Researcher: The target is the SET domain of MEDEA, an Arabidopsis histone-lysine methyltransferase. What site does this 85-residue minibinder cover?

Target: KKILIGKSDVHGWGAFTWDSLKKNEYLGEYTGELITHDEANERGRIEDRIGSSYLFTLNDQLEIDARRKGNEFKFLNHSARPNCYAKLMIVRGDQRIGLFAERAIEEGEELFFDYC

Starting binder: SIIKKQIKDLTDLLKELQDKYGDDKDAKKIAKIIKEGIKVAKKALASKGDRKKRDKYHDELQNIQRKLVDKLEDFAEKQYEKANN

Modeller: Its first and third helices cover target strands bearing Leu4, Ile5, Trp13, Phe16 and Trp18, and the third extends to target Tyr54, Arg67 and Lys74. All structures and binding effects here are predictions, with no laboratory measurement behind them. Each round edits the template, the best design so far.

Researcher: What do Ile2Val and Arg51Thr do?

Modeller: Predicted binding is about the same, so the template stays. In helix 1, the smaller Val2 keeps target Trp18 but trades Phe16 and Gly108 for Leu4. In helix 3, Thr51 loses the salt bridge to target Asp19, which binder Arg54 picks up, perhaps compensating.

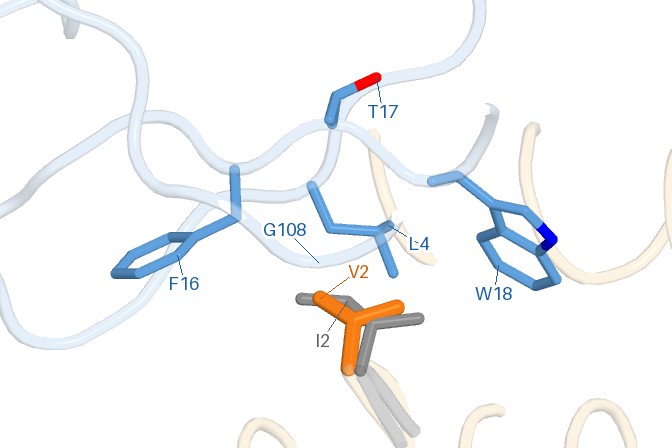
Ile2Val near target Leu4, Phe16 and Trp18, with the old side chain gray, the new orange and the target blue. Dashes in these pictures mark polar contacts in a single prediction; only those that persist from model to model count as bonds in the text.

Researcher: And Arg51Lys with Asp74Glu?

Modeller: The design is about as likely to bind, by the model, and neither edit is kept. Both preserve charge yet lose their salt bridges, to target Asp19 and Arg68 respectively, suggesting those pairs are dispensable.

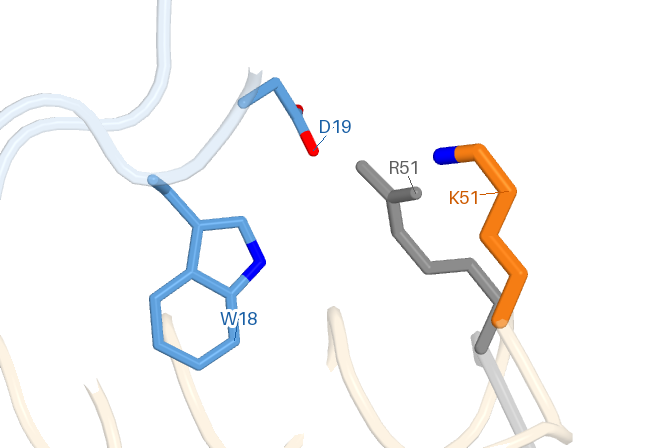
Arg51Lys beside target Trp18 and Asp19.

Researcher: What about Gln62Asn and Arg66His?

Modeller: This is expected to be a stronger binder and becomes the template. In helix 3, the shorter Asn62 hydrogen-bonds to the target backbone at Ile5 instead of Ile3. His66 gives up a salt bridge with target Glu72 to lie against Ile5, Asn71, Lys74 and Phe75, hydrogen-bonding to Lys74. The fit may be closer, but neither edit can be credited alone.

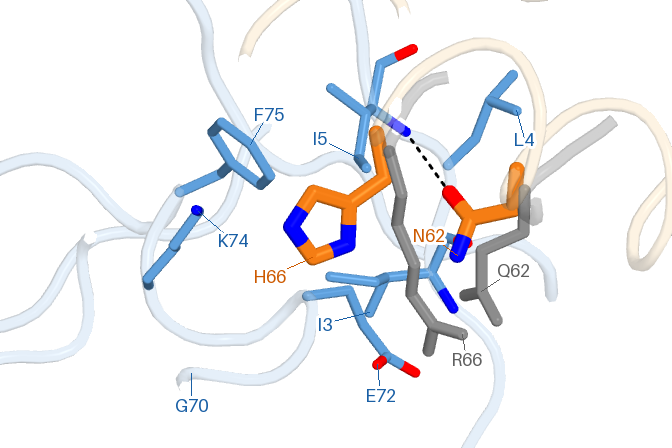
Gln62Asn and Arg66His among target Ile3, Ile5, Glu72 and Lys74.

Researcher: How do Asp59Gln and Gln65Ala fare?

Modeller: By the model, binding is more likely, and both join the template. Gln59 drops the salt bridge to target Lys2. Ala65 loses a backbone hydrogen bond to target Ile5 but still touches it, while binder Leu68 now reaches target Trp13. A small residue at 65 may let the helix settle against these hydrophobic groups.

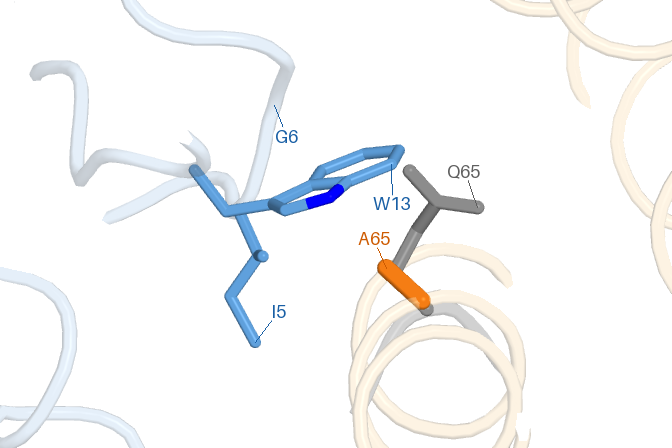
Gln65Ala near target Ile5, Gly6 and Trp13.

Researcher: And Ile2Val with Leu68Val?

Modeller: A weaker binder is expected, so the template stands. Val2 adds contacts with target Trp18 and Gly108, but Val68 no longer reaches target Trp13. Since Val2 was tolerated earlier, shortening residue 68 is the likelier cause.

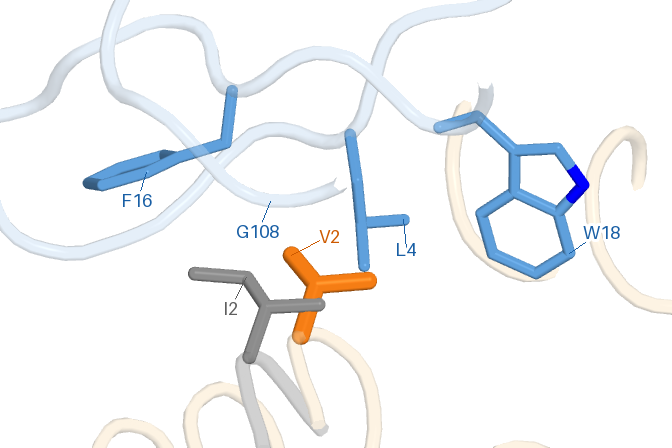
Ile2Val among target Leu4, Phe16, Trp18 and Gly108.

Researcher: What comes of Val69Ser and Asp70Thr?

Modeller: Expected binding hardly moves, and neither is retained. Ser69 touches target Trp13 and Phe75 as valine did. The neutral Thr70 loses the salt bridge to target Lys74 and only grazes it, apparently at little cost.

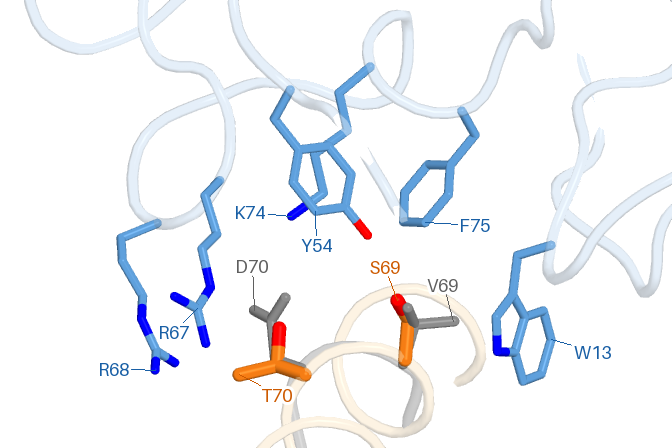
Val69Ser and Asp70Thr near target Trp13, Lys74 and Phe75.

Researcher: How about Ala65Ile with Glu73His?

Modeller: This design is less likely to bind, by the model, and is set aside. Ile65 adds contact with target Trp13, while His73 keeps the hydrogen bond to target Tyr54 but loses the one to Ser52. A carboxylate may serve both partners better, or the bulk at 65 may interfere.

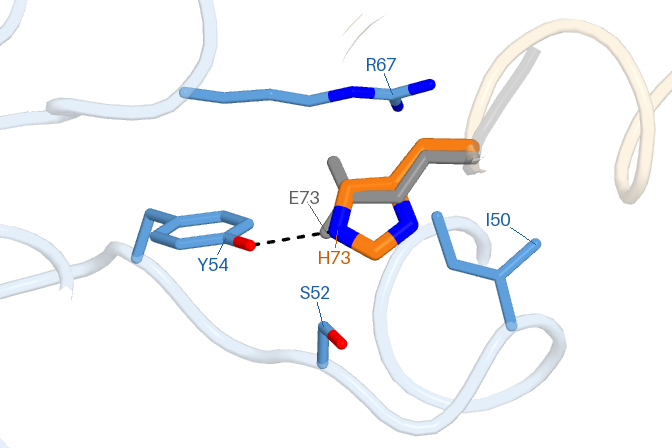
Glu73His beside target Ile50, Ser52 and Tyr54.

Researcher: And Ile2Leu with Arg54Phe?

Modeller: The pair is expected to give a weaker binder and is dropped. Leu2 adds target Trp18 and Gly108 to its contacts. Phe54 still rests on target Trp18, but cannot reproduce arginine's hydrogen bond to that backbone or its salt bridge to target Asp19, which may explain the decline.

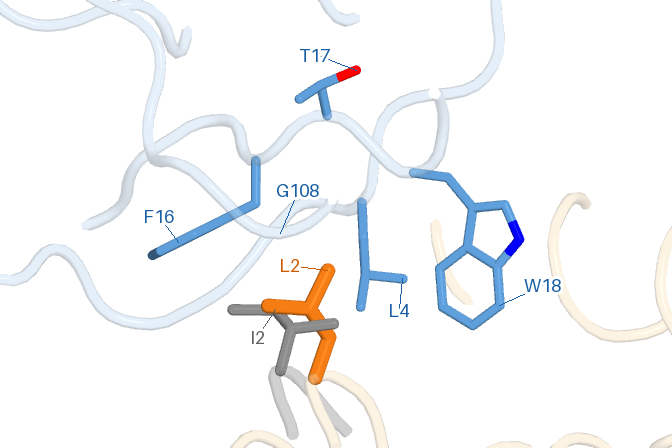
Ile2Leu among target Leu4, Phe16 and Trp18.

Researcher: What if Arg54Phe comes with Lys5Glu?

Modeller: Binding is again less likely, by the model, leaving the template unchanged. Phe54 loses the same polar links. Binder Lys5 had bonded to the backbone of target Lys7 and paired with target Asp9; glutamate does neither, and its negative charge probably suits that neighbour poorly.

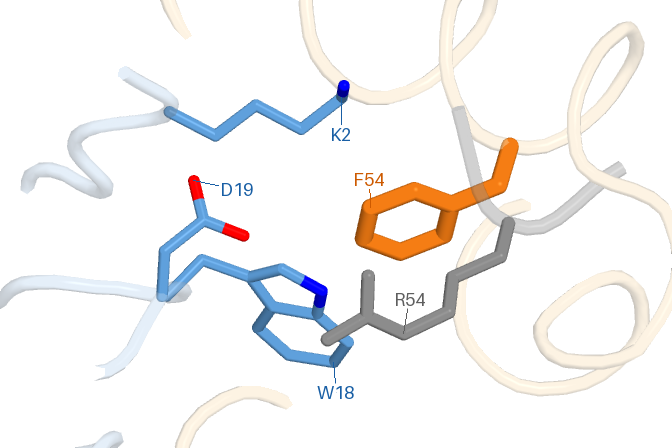
Arg54Phe near target Lys2, Trp18 and Asp19.

Researcher: What do Ile2Tyr and Glu77Phe do?

Modeller: A far weaker binder is expected, and both are discarded. Tyr2 keeps target Leu4 but loses Phe16. Phe77 exchanges a salt bridge with target Arg67 for hydrophobic contact with Ile46 and Ile50. Either an awkward ring or the missing charge could be responsible.

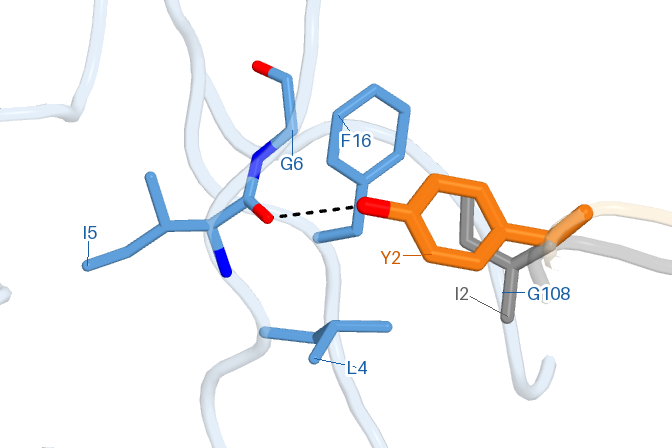
Ile2Tyr beside target Leu4 and Phe16.

Researcher: And Asp9Gln with Arg54Ile?

Modeller: The model makes this less likely to bind, so neither stays. Gln9 still touches target Lys7. Ile54, like phenylalanine, retains contact with target Trp18 without the backbone bond or the bridge to Asp19. Hydrophobic contact alone seems insufficient there, though binder Lys5 also loses its backbone bond.

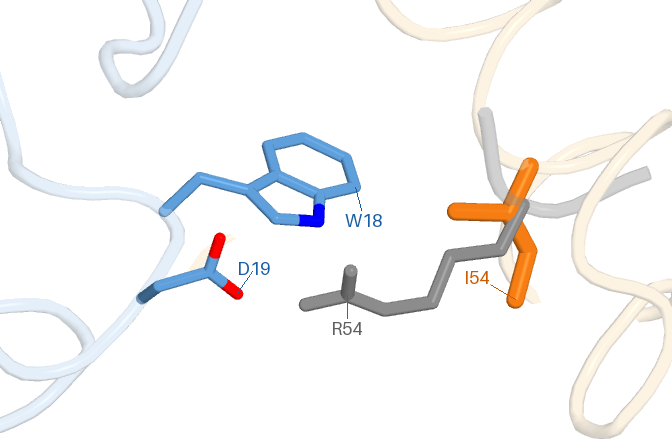
Arg54Ile beside target Trp18 and Asp19.

Researcher: How does the round with Ala65Asn and His66Leu go?

Modeller: It is expected to yield a weaker binder, and the template holds. Asn65 gains a backbone hydrogen bond to target Ile5. Leu66 touches target Ile5 and Phe75 but abandons Asn71 and the hydrogen bond to Lys74, suggesting this spot prefers a polar group.

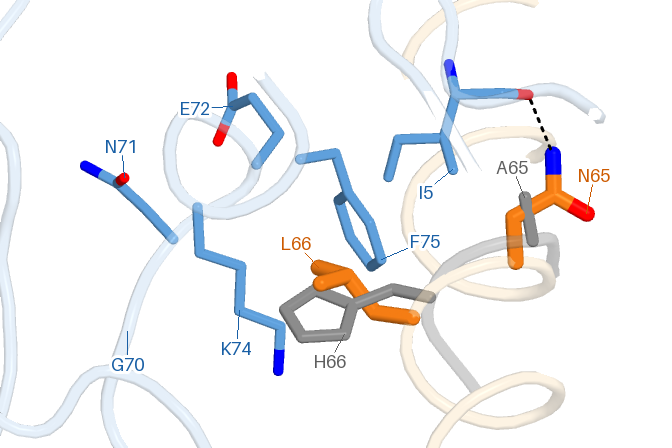
Ala65Asn and His66Leu among target Ile5, Asn71, Lys74 and Phe75.

Researcher: What about Ile3Met and Gln6Val?

Modeller: Predicted binding stays level, and neither is adopted. Met3 keeps target Trp18 and adds Leu4. Val6 cannot make glutamine's hydrogen bond to the target Ile5 backbone and only brushes the strand. Added hydrophobic contact may offset that loss.

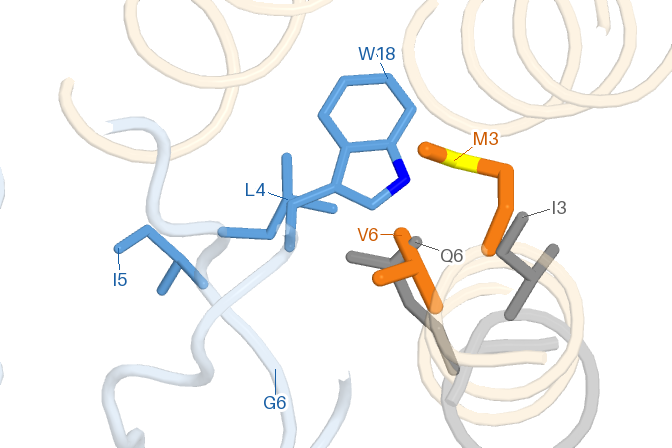
Ile3Met and Gln6Val near target Leu4, Ile5 and Trp18.

Researcher: And Val69Ser with Tyr80Trp?

Modeller: A comparable binder is expected, so the template remains. Ser69 again preserves contact with target Trp13 and Phe75, and Trp80 lies against target Arg49 as tyrosine did. The larger ring finds no new partner.

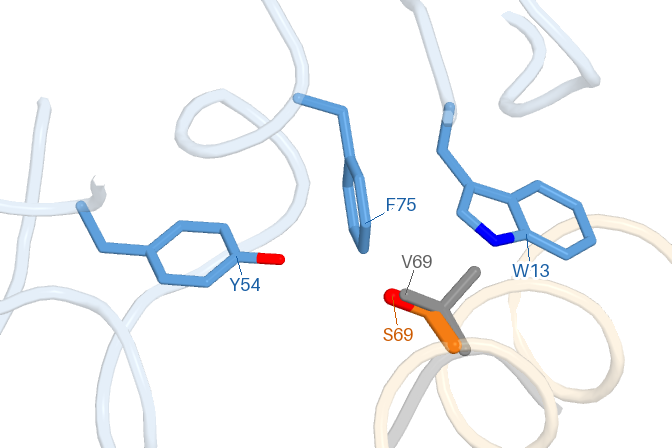
Val69Ser near target Trp13, Tyr54 and Phe75.

Researcher: How do Val69Met and Glu73Met fare?

Modeller: The design is far less likely to bind, by the model, and is rejected. Met69 adds contact with target Ile5. Met73 touches target Tyr54 and Arg67 but loses the hydrogen bonds to Ser52 and Tyr54. That echoes the histidine result, although crowding at 69 could contribute.

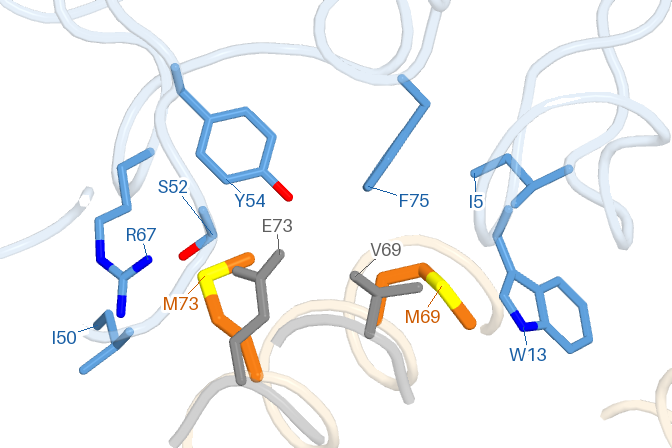
Val69Met and Glu73Met among target Trp13, Ser52, Tyr54 and Arg67.

Researcher: And Ile2Leu with His66Arg?

Modeller: This is expected to be a stronger binder, and both enter the template. Leu2 touches target Leu4 and Phe16 as isoleucine did. Arg66 trades histidine's bond to target Lys74 for backbone hydrogen bonds to Gly70 and Asn71. The starting arginine paired with target Glu72 instead, so the intervening edits may have changed what it can reach. Its contribution cannot be separated from leucine's.

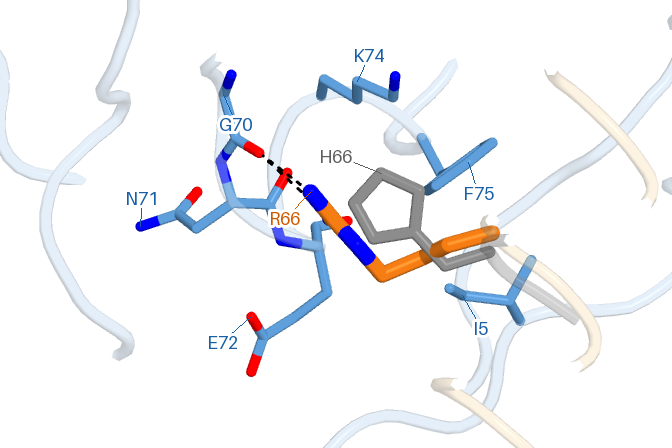
His66Arg near target Ile5, Gly70, Asn71 and Lys74.

Researcher: Which design is best overall?

Modeller: This last template, expected to be a far stronger binder than the start. It carries Ile2Leu, Asp59Gln, Gln62Asn and Gln65Ala, with residue 66 back to arginine.

Final binder: SLIKKQIKDLTDLLKELQDKYGDDKDAKKIAKIIKEGIKVAKKALASKGDRKKRDKYHQELNNIARKLVDKLEDFAEKQYEKANN

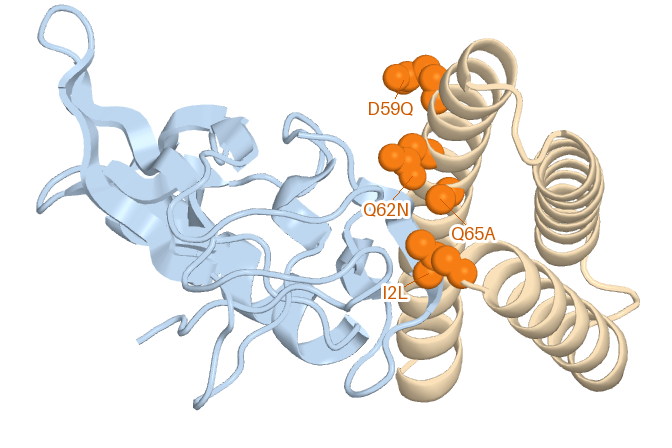
The final complex, with the target pale blue, the binder pale orange and side chains differing from the start as orange spheres.

Researcher: What does this target want from a binder?

Modeller: Edits came in pairs, so individual preferences are inferences. The predictions favor aliphatic binder residues over the strands: leucine or similar at 2 against target Leu4 and Phe16, a small Ala65 against target Ile5, and Leu68 reaching target Trp13.

Around these, they favor well-placed polar groups: Asn62 and Arg66 bonding to the target backbone, Arg54 linking target Trp18 and Asp19, Glu73 bonding to target Ser52 and Tyr54, and possibly the charges of Lys5 and Glu77. Binder positions 51, 70, 74 and 80 look more tolerant. The predictions disfavor hydrophobic replacements at 54, 66 and 73 and, less certainly, aromatic rings at 2 or 77, extra bulk at 65 or 69, and a shorter side chain at 68.